# A nanobody against a Xanthomonadaceae phage-related protein

We begin with a nanobody that lies along a strand of its target, a phage-related protein from Xanthomonadaceae, and reaches across to a neighboring helix. Every structure and outcome here is a computer prediction rather than a measurement.

The target: MPMTAQKVVAFRLTDAAAKRLMSKIADNSANVIFTEHAVKQMKKRKITRTQVIDCLKKGRIVESPFLDRYGMWKVTVERYSCGETIGCGVAIDNSRIRNIVITAFRASRS

The starting nanobody: QVQLVESGGGLVQAGGSLRLSCAASERTSNIANMGWFRQAPGKEREFVAAINLYIEATDYADSVKGRFTISRDNNKNTISLQMNSLKPEDTAVYYCAALRSLKLDIYLEDFEHWGQGTQVTVSS

Folding the sequences together gives this model.
Amino acid sequence: MPMTAQKVVAFRLTDAAAKRLMSKIADNSANVIFTEHAVKQMKKRKITRTQVIDCLKKGRIVESPFLDRYGMWKVTVERYSCGETIGCGVAIDNSRIRNIVITAFRASRS
Amino acid sequence: QVQLVESGGGLVQAGGSLRLSCAASERTSNIANMGWFRQAPGKEREFVAAINLYIEATDYADSVKGRFTISRDNNKNTISLQMNSLKPEDTAVYYCAALRSLKLDIYLEDFEHWGQGTQVTVSS
Repeated sequence: MPMTAQKVVAFRLTDAAAKRLMSKIADNSANVIFTEHAVKQMKKRKITRTQVIDCLKKGRIVESPFLDRYGMWKVTVERYSCGETIGCGVAIDNSRIRNIVITAFRASRS
Repeated sequence: QVQLVESGGGLVQAGGSLRLSCAASERTSNIANMGWFRQAPGKEREFVAAINLYIEATDYADSVKGRFTISRDNNKNTISLQMNSLKPEDTAVYYCAALRSLKLDIYLEDFEHWGQGTQVTVSS
């Protein structure tokens, strides 16, 4: 019989837990990492880092977290503020405490 | 350097209750996961309960579900284990453990820091 490493805890990442985790991580902006793709989208669409960080802290989840093949939790959040809605595609690095902003976009008027 | 200090162990009659506490040192660390383990004489150390301090999630060994409650005290990096309806088979040395990494699937060997343990003895 194979002996495997003994897993003792398995926590589930619900929408509520993901929202708390993203917000907590974003309290330290050094833990918010922007991909080259995200930076290009932000520049083109005139989305600021402050708007993205506000989205991470106060936004609502519009696509629930799922675990990708690289072991990171992917989630999409949106934030309405001052007449506009911006959204972010975020990877939460499970092995490090970091929000990786993969995409940034302007959402339809809602 | 995280130092863990357990308190609250002792002798209690079967059916009784006991509350353990574990404080992480103020020399501070970003501890993401904390838990309780126990070891009875002649047995391997076994998982009792864990809490993820970032997502406020808990997990329990089947043998203690419904009887034990892990919680975060008002002090950050301080956790408690409320043990109700104690049985003689709960007799063990109870250890507090901590892990800085934000992991959701955690293995015994992932825990980086351990307390010295506190004895819990449940008499029939």

Numbering runs sequentially along each chain, without an antibody scheme. In the nanobody's CDR3, L104, I106 and L108 form backbone hydrogen bonds along the target from Q6 to F11. Framework residues F37 and F47 cover target V8. CDR2 gathers around target V9 and F11 and extends to the helix bearing A17, R20, L21 and K24.

Each round mutates the best design so far, which we call the template.

## CDR3 along the target strand

Our first round pairs Y107E with F111T. Y107 rests against target A5, Q6 and K7, while F111 only grazes V8. The variant ranks far lower, and it cannot be placed reliably on the target. Losing aromatic surface may be responsible, but we cannot separate the two mutations.

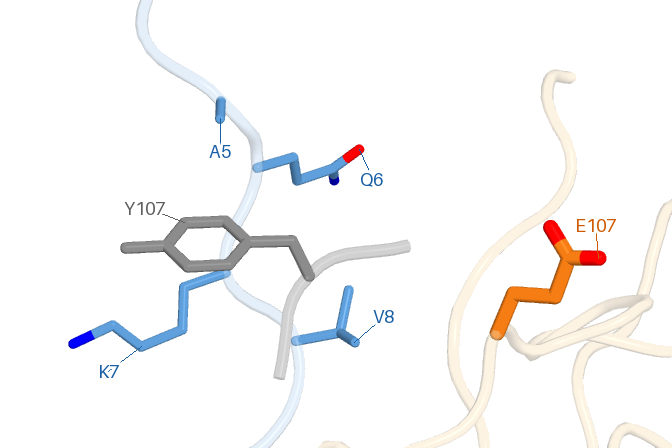
Y107E, overlaid on the template's pose, with the old side chain in gray, the new one in orange, and target A5, Q6, K7 and V8 in blue. Only one of the repeated predictions is pictured each time, with dashes for its possible hydrogen bonds; the description keeps to bonds found in a majority of the models.

Next comes L104Y, at a leucine that contacts target F11, L13 and W73. The mutation is predicted to be neutral, so the template stays. Tyrosine keeps the backbone bond to F11 and trades L13 for L67 and N94. Elsewhere, binder D105 gains a salt bridge to target R12 while CDR2 loses some helix contacts, and these changes may cancel.

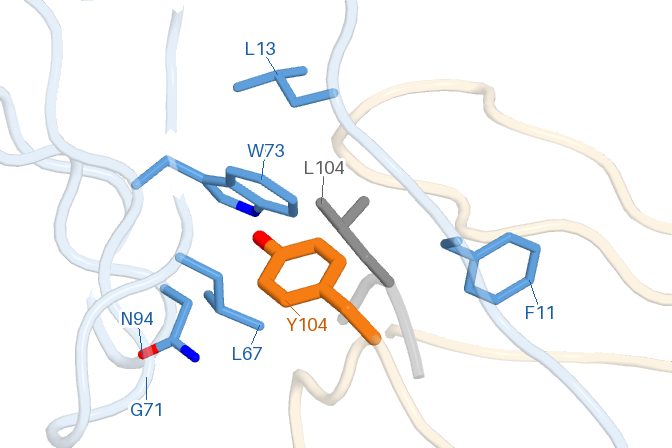
L104Y among target F11, L13, L67, W73 and N94.

Now take I51M with Y107M. I51, in CDR2, hardly reaches target F11, and Y107 lies over A5 through K7. Predicted binding is about the same, and neither mutation is kept. M107 covers the same target residues as tyrosine, which suggests that a long, nonpolar side chain can stand in for the ring.

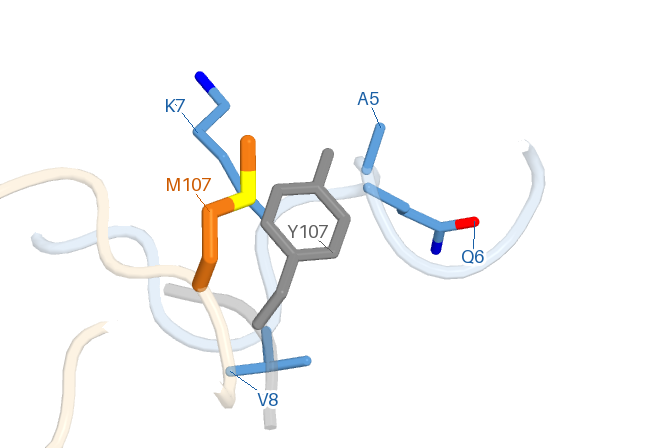
Y107M beside target A5, Q6, K7 and V8.

I106V trims a side chain that touches target V9 and F11. The variant ranks level with the template and is set aside. Valine gives up F11 but retains V9 and the backbone bonds to V8 and V9, which are probably the more important part of this position's job.

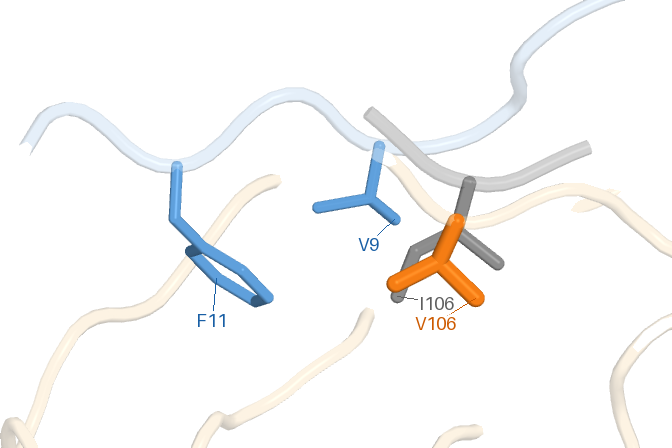
I106V with target V9 and F11.

We then combine K103S and Y107N. K103 only brushes target F11 and N94, whereas Y107 covers A5 through K7. Predicted binding is weaker, and the pose becomes uncertain. Set beside the glutamate and methionine variants, this hints that position 107 prefers a sizable nonpolar surface, although each comparison includes a second mutation.

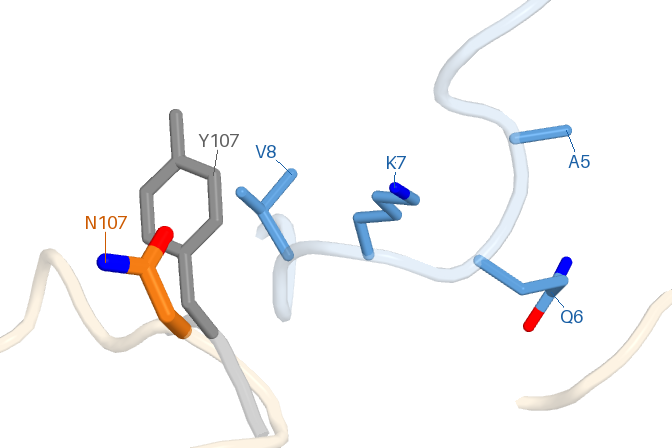
Y107N near target A5, Q6, K7 and V8.

## CDR2 around target V9, F11 and the helix

Still working from the starting design, we try N52Y, at an asparagine that sits against target F11. This is predicted to be strongly deleterious. There is no dependable pose to inspect, but a tyrosine may simply be too large for the space beside that ring.

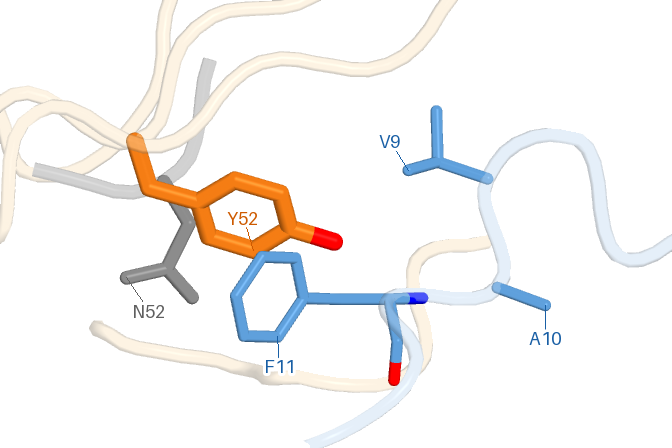
N52Y with target V9, A10 and F11.

What about A50K, where the alanine's methyl group meets target V9? Predicted binding is far weaker, and the nanobody's placement is in doubt. Lysine probably crowds the site while bringing a charge against a nonpolar surface.

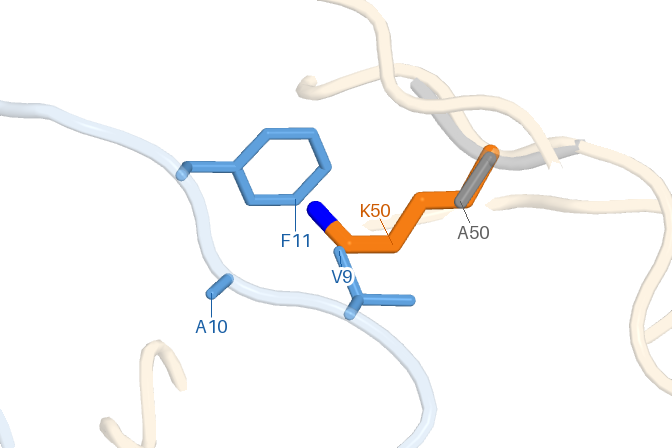
A50K, overlaid on the template's pose, near target V9, A10 and F11.

A57Y replaces another alanine, this one touching target F11. It ranks lower than the template. The new contacts cannot be trusted, though limited room around F11 is again a plausible explanation.

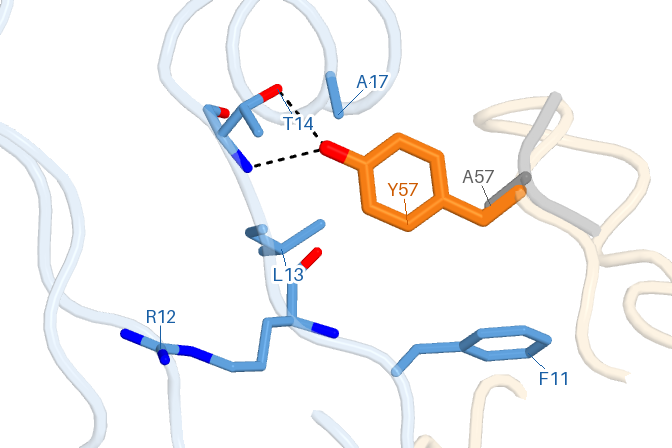
A57Y among target F11, R12, L13, T14 and A17.

With I55Y we reach the helix. The isoleucine nestles against target L13, A17 and L21, and its backbone hydrogen-bonds to R20. The mutation is predicted to be deleterious and leaves no convincing pose. A branched aliphatic side chain may fit this patch better than a long, flat ring with a polar tip.

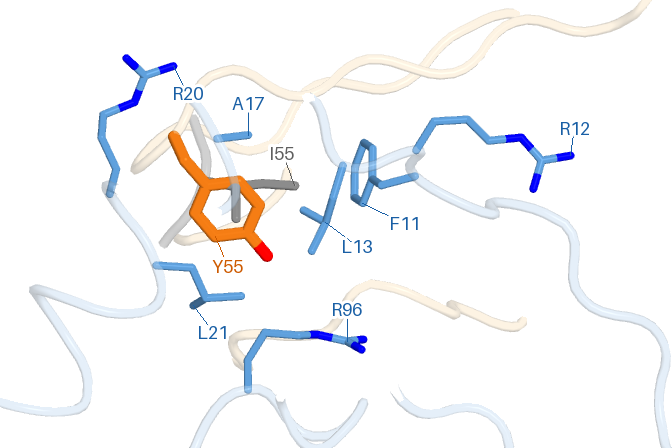
I55Y with target L13, A17, R20 and L21.

## The strand and its flanks, from both loops

The next round joins T58V to L108H. T58 has only a glancing contact with target F11, and L108 makes a backbone bond with Q6. Together they are predicted to be neutral, leaving the template unchanged. H108 loses that bond, and binder F37 and I55 lose their respective links to target V8 and R20. Meanwhile, binder E56 gains a salt bridge to R20, which may compensate.

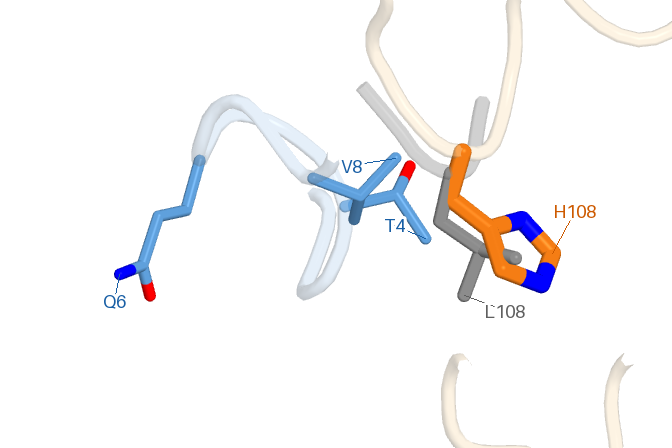
L108H beside target T4, Q6 and V8.

Now consider E56Q with D59Y. In the template, E56 scarcely meets target R20, while D59 touches V9 and F11 and hydrogen-bonds to the backbone of A10. Predicted binding is stronger, and this becomes our template. Q56 now rests on R20. Y59 gives up the hydrogen bond but spreads over V9, A10 and F11, while binder I106 loses touch with F11. Replacing a carboxylate with a ring plausibly suits this nonpolar stretch, although either mutation could account for the gain.

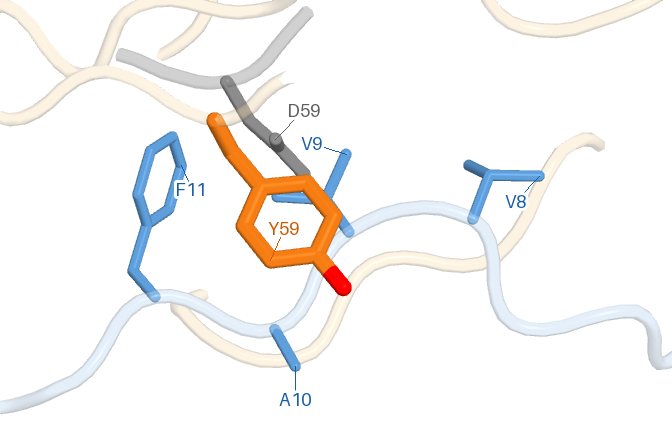
D59Y with target V8, V9, A10 and F11.

On that template we make A57P and T58M. A57 lies against target F11, which T58 only skims. The pair ranks far lower, with no well-defined binding mode. Proline restricts the backbone and removes its amide hydrogen, so it may distort CDR2, but the methionine could contribute too.

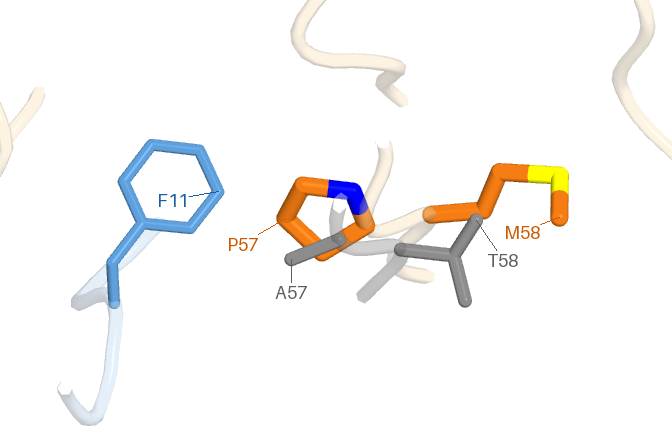
A57P and T58M beside target F11.

Next are Q56E and K103P. Q56 leans on target R20, and K103 sits at the fringe of F11 and N94. Predicted binding is much weaker, and the contacts are too uncertain to read. Earlier designs dock with glutamate at 56, so suspicion falls on the proline, which could bend CDR3 just before it pairs with the strand. This round does not isolate it, however.

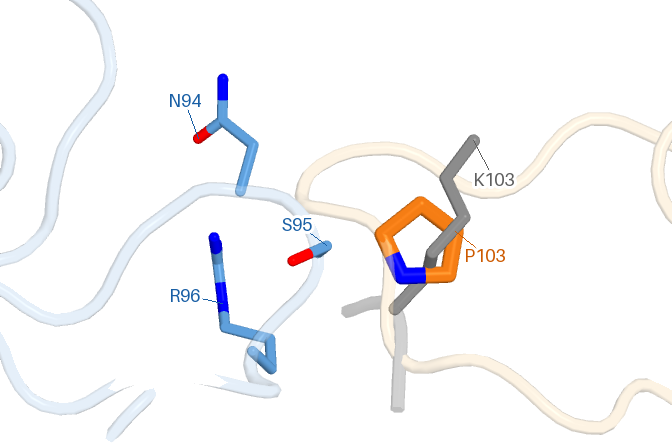
K103P, overlaid on the template's pose, near target N94, S95 and R96.

A57S returns us to the alanine against target F11. The mutation is predicted to be beneficial and joins Q56 and Y59 in the template. Serine touches the same F11, so the contacts do not explain the gain. Its small size and ordinary backbone may at least be why it fits, in contrast to tyrosine or proline.

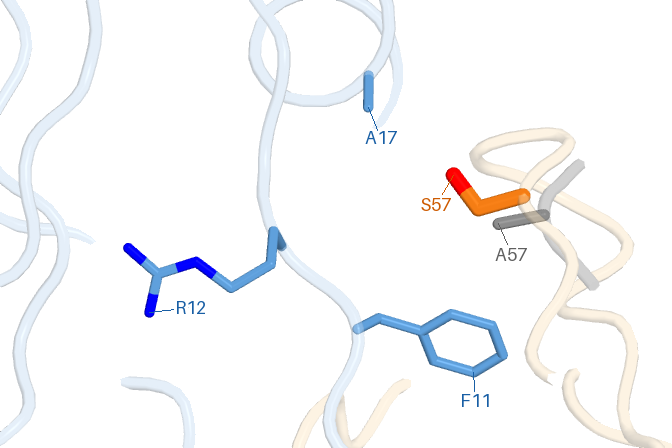
A57S with target F11, R12 and A17.

## The face toward the helix

Here we pair I55Y with I106E. I55 now contacts target A17 and L21 and bonds through its backbone to R20, while I106 pairs with the strand and covers V9. The combination is predicted to be strongly deleterious, and no reliable pose emerges. I55Y alone ranks lower on the starting template, and a charge against V9 probably adds to the cost.

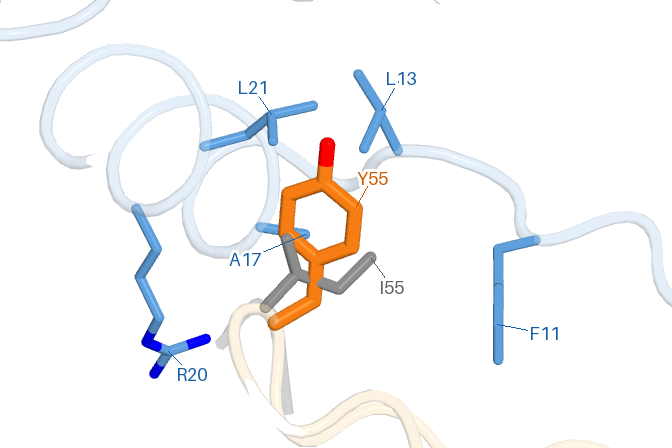
I55Y, overlaid on the template's pose, among target F11, L13, A17, R20 and L21.

Y54P changes a tyrosine whose only contact in this template is target K24. The variant ranks higher and is carried forward. Proline keeps the K24 contact, and neighboring I55 now also presses against target R20. Proline may hold this part of CDR2 in a shape that suits the helix.

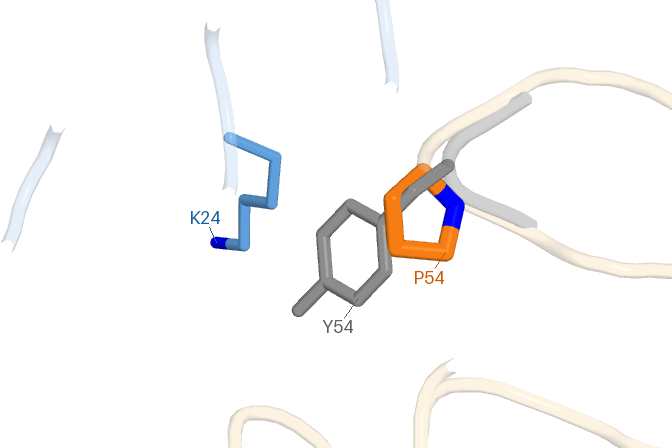
Y54P beside target K24.

## The whole interface

The best design carries Y54P, E56Q, A57S and D59Y, all in CDR2. It ranks far higher than the start, and its interface is predicted with confidence.

Its sequence: QVQLVESGGGLVQAGGSLRLSCAASERTSNIANMGWFRQAPGKEREFVAAINLPIQSTYYADSVKGRFTISRDNNKNTISLQMNSLKPEDTAVYYCAALRSLKLDIYLEDFEHWGQGTQVTVSS

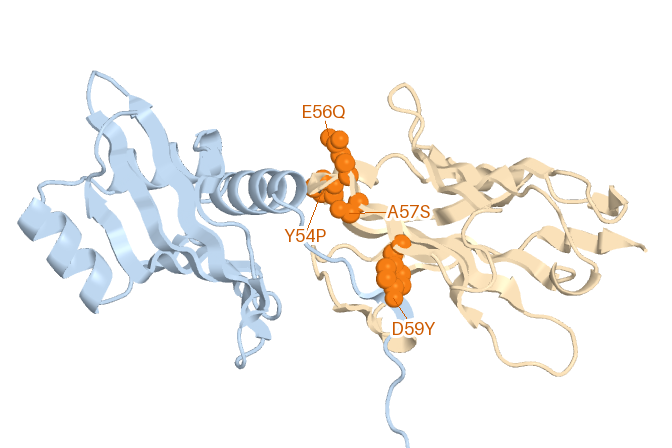
The whole complex, with the target in pale blue, the nanobody in pale orange, and the side chains from Y54P, E56Q, A57S and D59Y as orange spheres.

So what does this target want? The predictions favor a CDR3 that pairs its backbone with target Q6 through F11, using binder positions 104, 106 and 108, with framework F37 and F47 covering V8. Leucine or tyrosine serves at 104, isoleucine or valine at 106, and tyrosine or apparently methionine at 107.

In CDR2, they favor compact side chains at 50, 52 and 57, close to target V9 and F11, with serine preferred at 57. Tyrosine at 59 over the strand and glutamine at 56 against target R20 are supported as a pair. Facing the helix, the preference is for proline at 54 and isoleucine at 55.

The predictions argue against lysine at 50 and tyrosine at 52, 55 or 57. Less certainly, because the evidence comes from paired mutations, they also discourage a charge at 106, shorter polar side chains at 107, and proline at 57 or 103.